The nanobody covered a surface of an Enterococcus PqqD family protein where helices rich in aromatic and acidic side chains meet a strand and its neighboring loops.

Target sequence: MRLNGELAYEKLGNDLYLSLNDEIYLLDNEVSIYIFELLKTNVALSHVKEKVLIRFADSGDYSNEEKEKYITEFISDLINNQILLQDQVNQ

Starting nanobody: QVQLVQSGGGLVQAGGSLRLSCAASVRSFSPYTMGWYRQAPGKQRELVADIGVFGITDYADSGKGRFTISRDNAKNTVYLQMNRLKPEDTAVYYCHAKPNIRRGNPAWGQGTQVTVSS

Folding the sequences together gives this model.
Amino acid sequence: MRLNGELAYEKLGNDLYLSLNDEIYLLDNEVSIYIFELLKTNVALSHVKEKVLIRFADSGDYSNEEKEKYITEFISDLINNQILLQDQVNQ
Amino acid sequence: QVQLVQSGGGLVQAGGSLRLSCAASVRSFSPYTMGWYRQAPGKQRELVADIGVFGITDYADSGKGRFTISRDNAKNTVYLQMNRLKPEDTAVYYCHAKPNIRRGNPAWGQGTQVTVSS
Repeated sequence: MRLNGELAYEKLGNDLYLSLNDEIYLLDNEVSIYIFELLKTNVALSHVKEKVLIRFADSGDYSNEEKEKYITEFISDLINNQILLQDQVNQ
Repeated sequence: QVQLVQSGGGLVQAGGSLRLSCAASVRSFSPYTMGWYRQAPGKQRELVADIGVFGITDYADSGKGRFTISRDNAKNTVYLQMNRLKPEDTAVYYCHAKPNIRRGNPAWGQGTQVTVSS
């Protein structure tokens, strides 16, 4: 998985602004911004899940299963908005 | 779309407690960051507390240690427990909800008055 090459982004304060296809998007929480930082490289979903679960192990009171569900849903939202492109490696 | 319905405000003596509720109506069960802002007359609307991704909470200093935010996902409802209330907590309290990828304005509740008398 990798970010769309046409995506522009800029961090302003604690918010991350994304621009793609004349649309502006906002990421304004530390988990979604951390996921975005991981996605700046070509990564698999399993790698993203592993890193997020480690980074936020002591955060909140959700189970790892609940956290993984959020990560999957967030990634799907990025793909649906064409912000994230799926990588077809040895499918 | 998300619609938010608030309840639980009112008049209370200093040192007392109130519990605010905000019920969300959603078409999908995508997680939202939900929280509370307040606005006193002549002041800017300010964050009180948020509960977001993974149940991670964020509290403004003014209510830290006295206010507790929680969420019941089964009821799509957030709660703000306010203890040891002070007259300076008097304000209109607004619930809000936002998606993790936001393209427009967050959803806001109708507001509820909290009045703390000395």

Numbering is sequential along each chain, with no antibody scheme. All structures and outcomes here were computed, so real binding may differ. Each trial modified the template, meaning the best design so far.

## Trial 1: G55P, I56L, R103D

Binder G55 grazed target G60, D61 and Y62, I56 rested on target S59, and R103 lay against target Y25. Together, these substitutions severely impaired predicted binding. No reliable pose emerged to explain why.

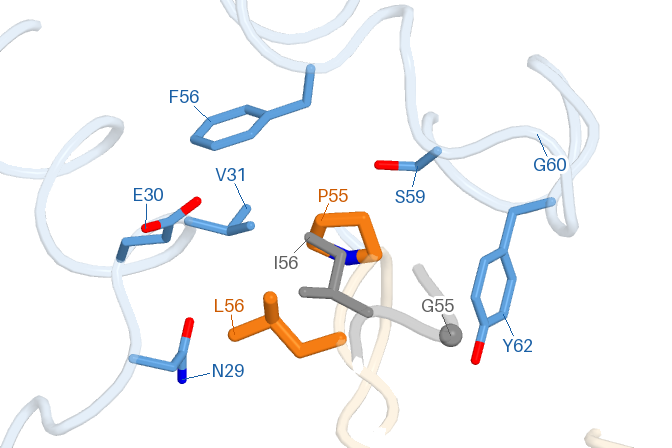
I56L and G55P (old side chains gray, new orange) with target F56, S59 and Y62 (blue). Throughout, dashed lines are the polar contacts of just the one model drawn; a bond that most other predictions lack is treated as absent in the text.

## Trial 2: G55F, I56V

The same CDR2 pair, beside the target's S59 to Y62 loop, changed without R103. This form performed far worse than the template in the prediction. Its placement was uncertain, though phenylalanine may have crowded that loop.

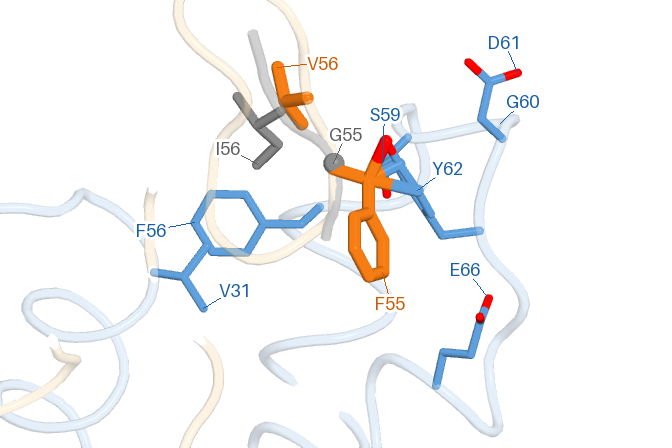
I56V and G55F with target S59, G60, D61 and Y62.

## Trial 3: F54A, K98M

Binder F54 nestled among target V31, V52, F56, K67 and Y70, while K98 formed a salt bridge with target D28. The computed effect was strongly unfavorable. No dependable contacts emerged, but emptying a hydrophobic pocket and removing a charge pair could each have hurt.

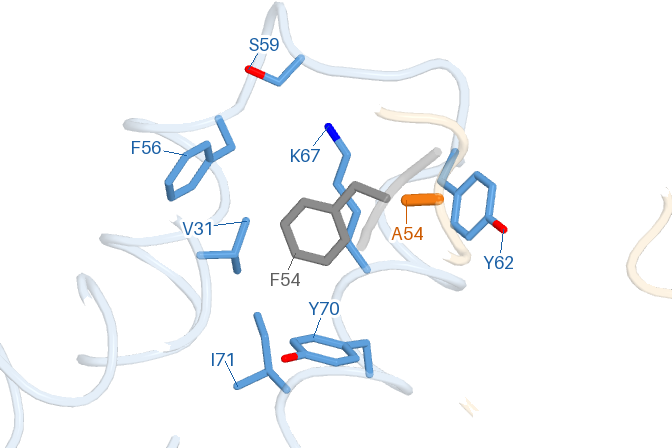
F54A, laid onto the template's pose, with target V31, F56 and Y70.

## Trial 4: F54S, G55D

Besides filling that pocket, binder F54 shared a backbone hydrogen bond with target D61, which G55 brushed. Computationally, the variant bound much less favorably than the template. It had no trustworthy pose. Serine probably underfilled the pocket, and aspartate may have repelled target D61.

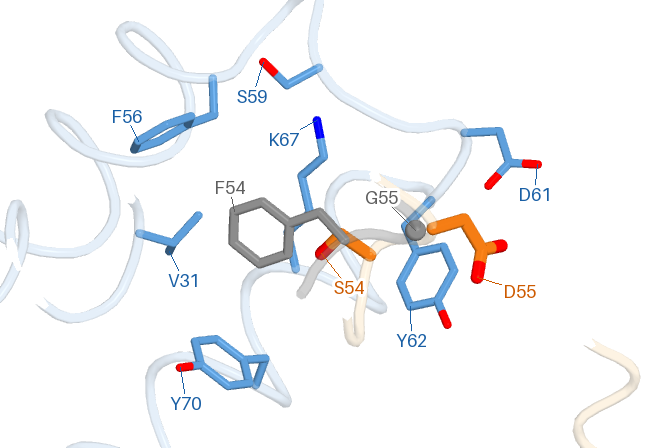
F54S and G55D, laid onto the template's pose, with target F56, D61 and Y70.

## Trial 5: V53G, I101Q

Binder V53 touched target N29, V31 and Y70, and I101 occupied a second pocket, formed by target Y25, L27, F74, D77 and L78. With both replaced, the binder was expected to attach less firmly. Its geometry was unresolved, but lost nonpolar surface was a plausible cause.

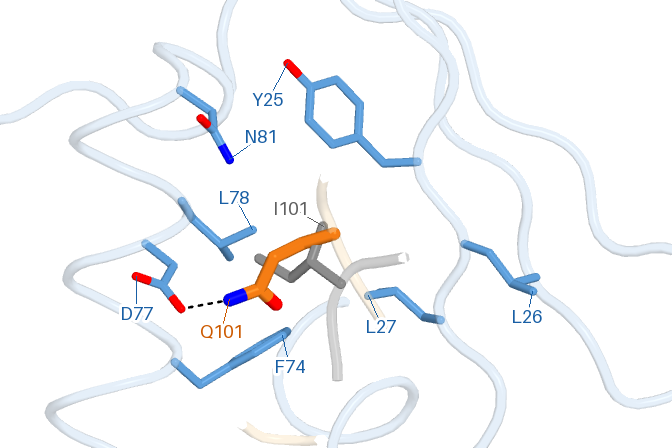
I101Q with target Y25, L27, F74 and L78.

## Trial 6: F54Y, R103D

Binder F54 sat in the first pocket and R103 against target Y25. Changing both sharply weakened modelled binding and left no convincing pose. The added hydroxyl may have been costly to bury, or aspartate unwelcome on an acidic surface.

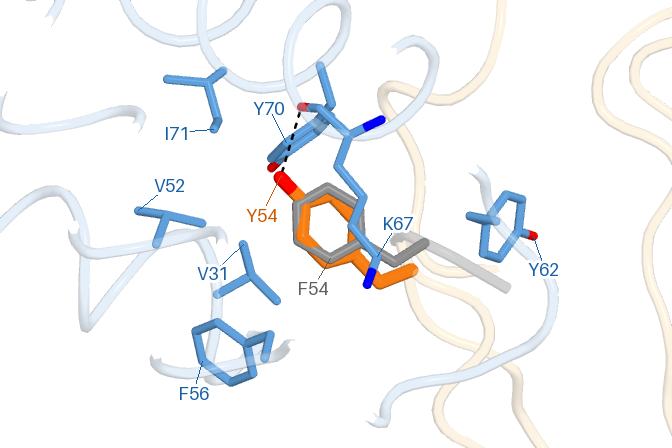
F54Y with target V31, V52, F56 and Y70.

## Trial 7: F54Y, G55A, I101K

Binder F54 and I101 filled the two pockets, and G55 skirted target Y62. This form was predicted to fall far short of the template. Without a reliable pose, I could only suspect the polar groups introduced at both hydrophobic sites.

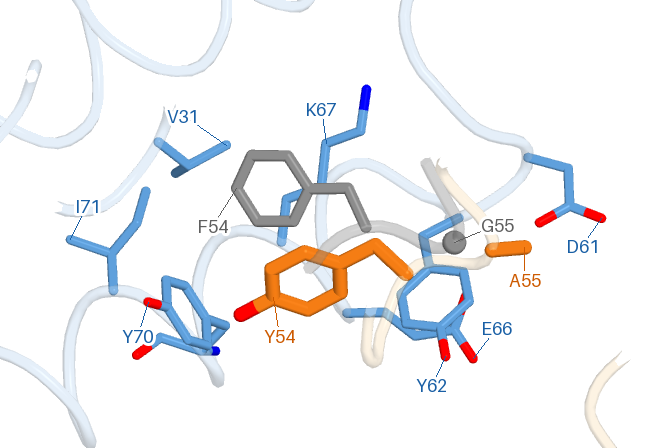
F54Y and G55A, laid onto the template's pose, with target Y62, K67 and Y70.

## Trial 8: V53I, N100F, I101T

Binder N100 hydrogen-bonded to target N29 and Y70, both also touched by V53, while I101 held the second pocket. The predicted effect was unfavorable.

Binder F100 lost those bonds and met target L27, F74 and D77, while T101 retained only target Y25 and I53 only target V31. Binder F54 gained target I71, but P31 lost target Y70. The new ring apparently took over part of the pocket without repaying the losses.

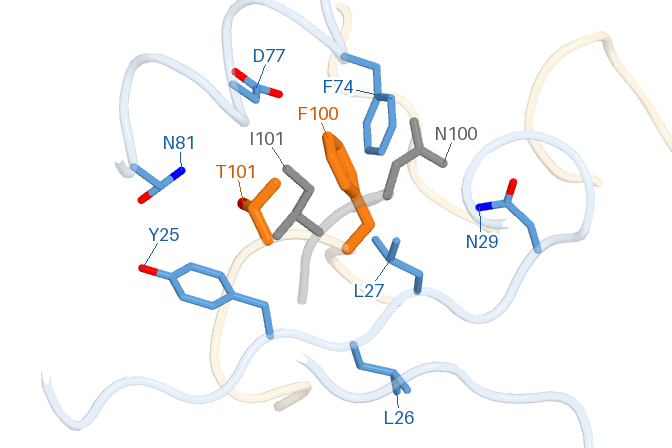
N100F and I101T with target Y25, L27, F74 and D77.

## Trial 9: F54N, I101N, R102E

Both pocket residues changed along with binder R102, whose backbone hydrogen-bonded to that of target L26. Computed binding compared very poorly with the template's. No clear pose remained. Asparagine presumably suited neither pocket, and glutamate added negative charge to a binder facing acidic residues.

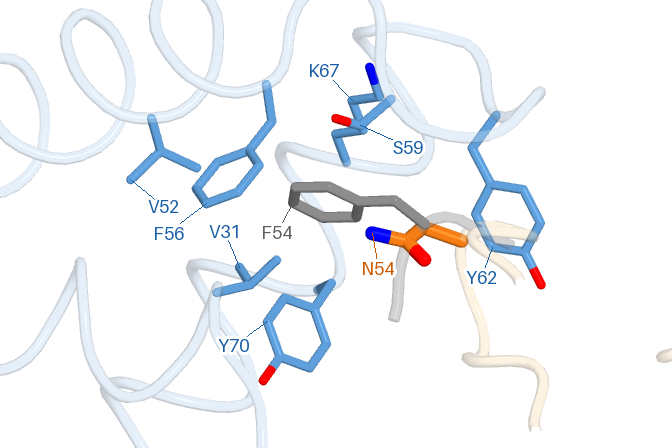
F54N, laid onto the template's pose, with target V31, V52 and F56.

## Trial 10: G55Y, I101Y, R103I

Binder G55 bordered target Y62, while I101 and R103 both contacted target Y25. Carrying these substitutions, the binder was expected to hold less firmly. Its contacts were uncertain, although either tyrosine might have been too bulky.

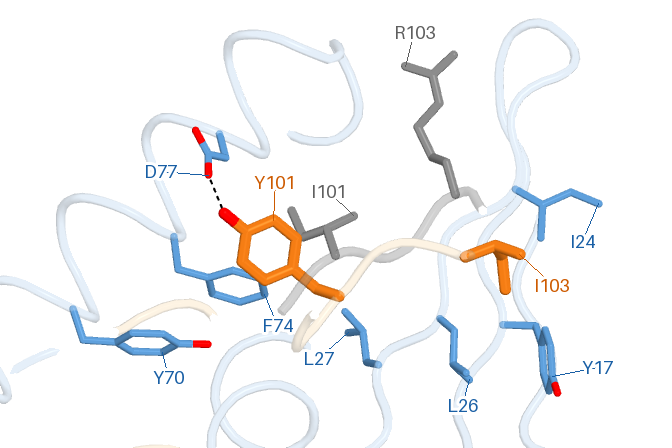
I101Y and R103I with target I24, L26, L27 and F74.

## Trial 11: P31F, F54L

Binder P31 and F54 both leaned on target Y70. Replacing them greatly reduced predicted binding, and the complex could not be placed reliably. Leucine may have filled the first pocket poorly, or the new CDR1 ring may have intruded.

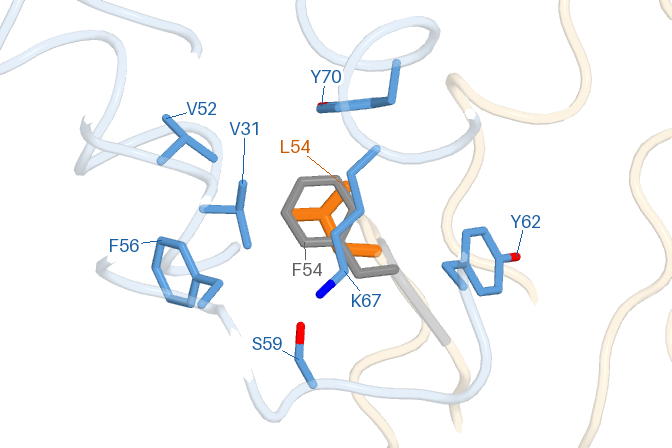
F54L with target V31, V52, F56 and Y70.

## Trial 12: G55S, I101V

Binder G55 skimmed the target's G60 to Y62 stretch, and I101 reached target L27 and L78. In the model, this form fared far worse than the template. No dependable contacts explained so large a loss from such small changes.

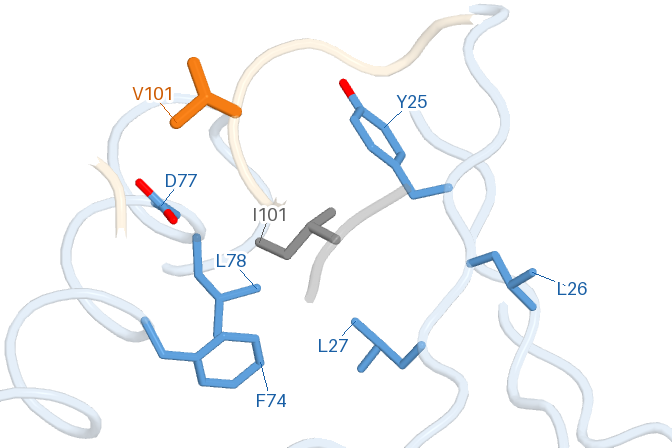
I101V, laid onto the template's pose, with target L27, F74 and L78.

## Trial 13: V53E, F54I

Binder V53 and F54 shared target V31 and Y70. The modelled effect was very unfavorable, with no settled pose. A charge at the pocket's rim, or a branched side chain replacing the flat ring, could have disrupted packing.

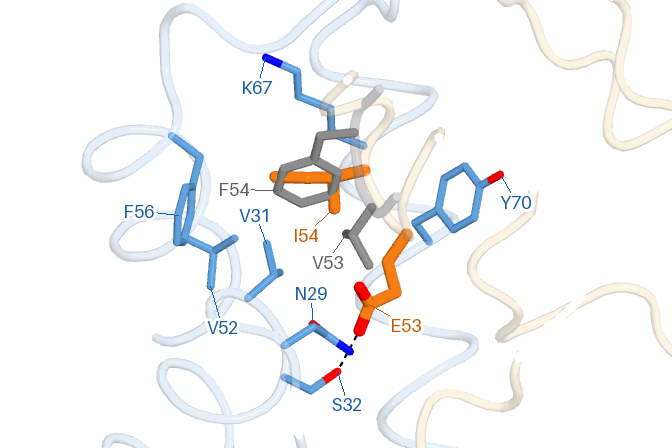
F54I and V53E with target N29, V31, F56 and Y70.

## Trial 14: F54W, I56V

Binder F54 occupied the first pocket, with I56 nearby on target S59. Computationally, this variant bound far less well, so the starting design remained the template. The pose was doubtful, but tryptophan may have been oversized.

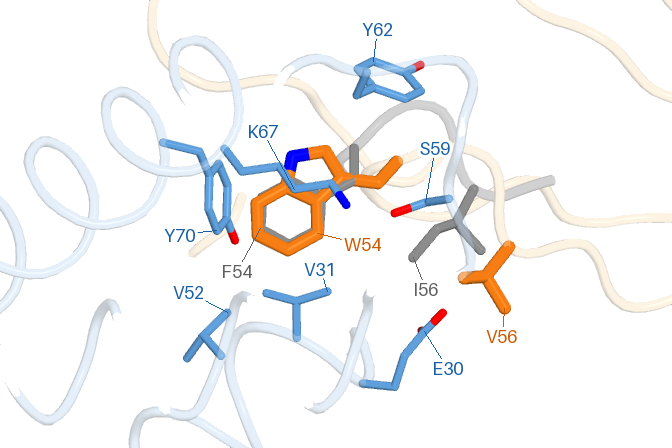
F54W and I56V with target V31, V52, S59 and Y70.

## Trial 15: S30R, N100S, I101L

Binder S30 only brushed target E73, N100 hydrogen-bonded to target N29 and Y70, and I101 filled the second pocket. With all three changed, the binder was predicted to attach more firmly and became the template.

Binder R30 formed salt bridges with target E66 and E73 and lay along Y70 and the like-charged K69. Binder S100 kept both hydrogen bonds, and L101 traded target F74 for N81 and I83. Binder S28 and P31 also gained target E73, and R71 gained target Y62. Charge pairing and altered pocket filling could both have helped.

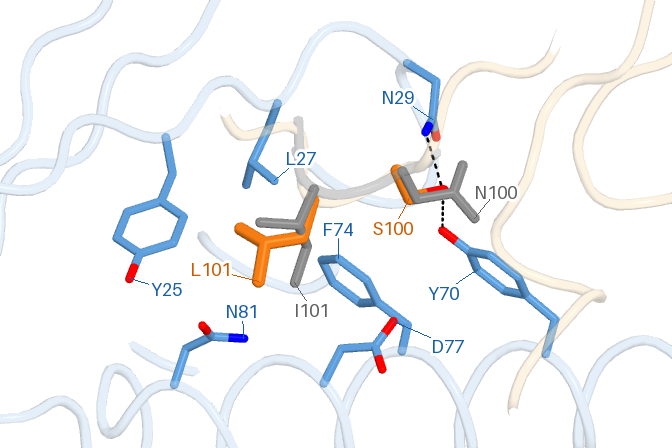
I101L and N100S with target Y25, N29, Y70 and N81.

## Trial 16: R30S, L101I

These reversions removed the arginine bridging target E66 and E73 and the leucine reaching target N81 and I83, leaving binder S100 in place. They badly impaired predicted binding and were discarded.

Binder S30 managed only a hydrogen bond to target E73, and I101 resumed its old contacts. Binder S100 lost its bond to target N29, and R102 its packing against target L26. This suggested that the template depended on R30, L101 or both.

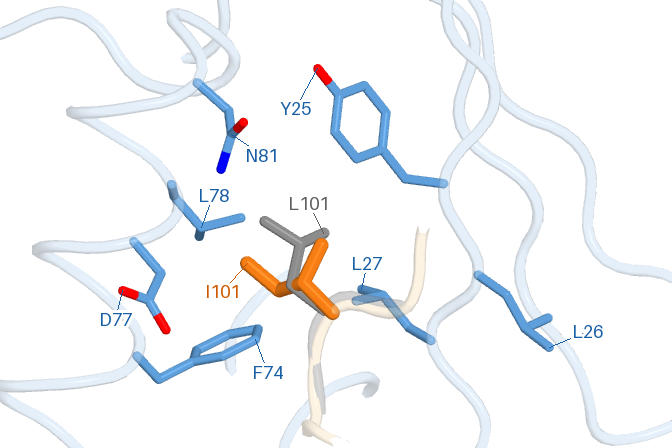
L101I with target Y25, L27, F74 and N81.

## Trial 17: P31L, G55A

Binder P31 touched target Y70 and E73, while G55 scarcely reached target G60 and Y62. This form outperformed the template in the prediction and replaced it.

Binder L31 additionally reached target F74 and D77, and A55 settled against target Y62. The added nonpolar contact probably outweighed losing the binder's S28 hydrogen bond and its R71 and R102 packing, though neither substitution was tested alone.

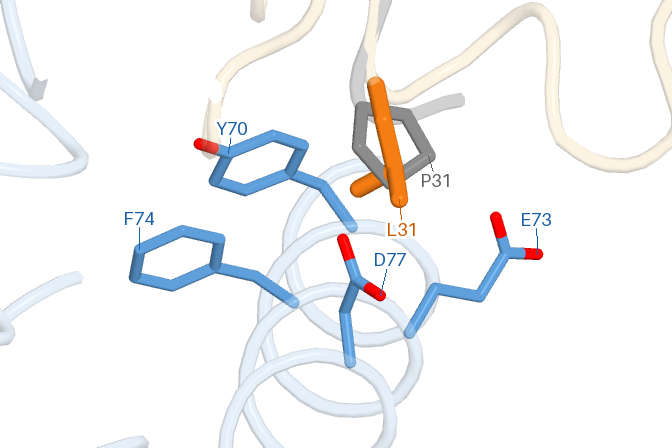
P31L with target Y70, E73, F74 and D77.

## Trial 18: G52N, V53P

Binder G52 had no consistent target contact, and V53 lay on target N29, V31 and Y70. The computed effect was favorable, and both substitutions were kept.

Binder N52 just grazed target N29, E30 and V31, while P53 retained target N29 and Y70. Binder I56 gained target E30 and F56, and R71 regained target Y62, so the benefit may have come from reshaping or stiffening CDR2.

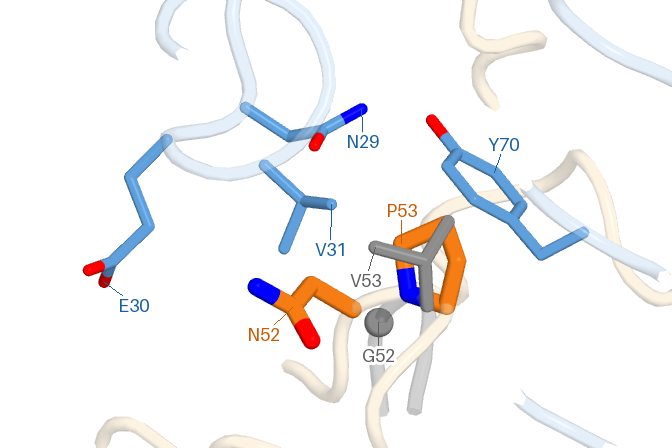
V53P and G52N with target N29, E30, V31 and Y70.

## What the predictions favored

The best design carried S30R, P31L, G52N, V53P, G55A, N100S and I101L. It had a confidently modelled interface and was predicted to bind far better than the start.

Final sequence: QVQLVQSGGGLVQAGGSLRLSCAASVRSFRLYTMGWYRQAPGKQRELVADINPFAITDYADSGKGRFTISRDNAKNTVYLQMNRLKPEDTAVYYCHAKPSLRRGNPAWGQGTQVTVSS

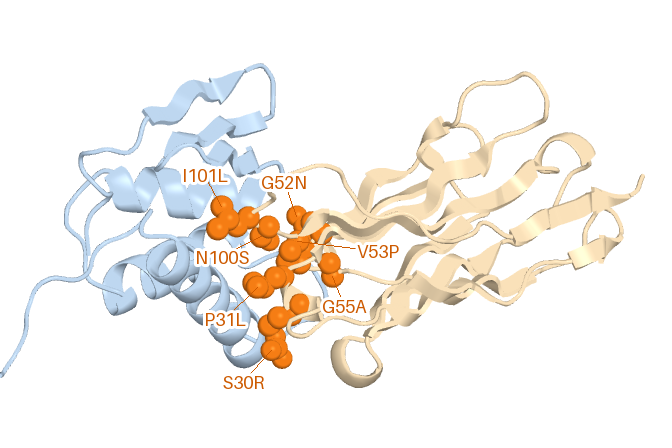
The final complex, with the target pale blue, the binder pale orange and the changed side chains as orange spheres.

The predictions favored two hydrophobic anchors on the binder: phenylalanine at 54 among target V31, V52, F56 and Y70, and leucine at 101 against target Y25, L27 and L78. Between them, a small polar residue at 100 hydrogen-bonded to target N29 and Y70. Positive side chains suited the acidic patches, with binder R30 meeting target E66 and E73, and K98 and R102 meeting target D28. Binder R102 also paired its backbone with target L26. Leucine at 31, a CDR2 carrying N52, P53, A55 and I56, and framework R71 and N73 on target Y62 completed the fit.

The predictions disfavored every design that replaced binder F54, put a polar or aromatic residue at 101, exceeded alanine's size at 55, or introduced an acidic side chain. Because substitutions always came in groups, these are patterns to avoid, with no single change proven responsible.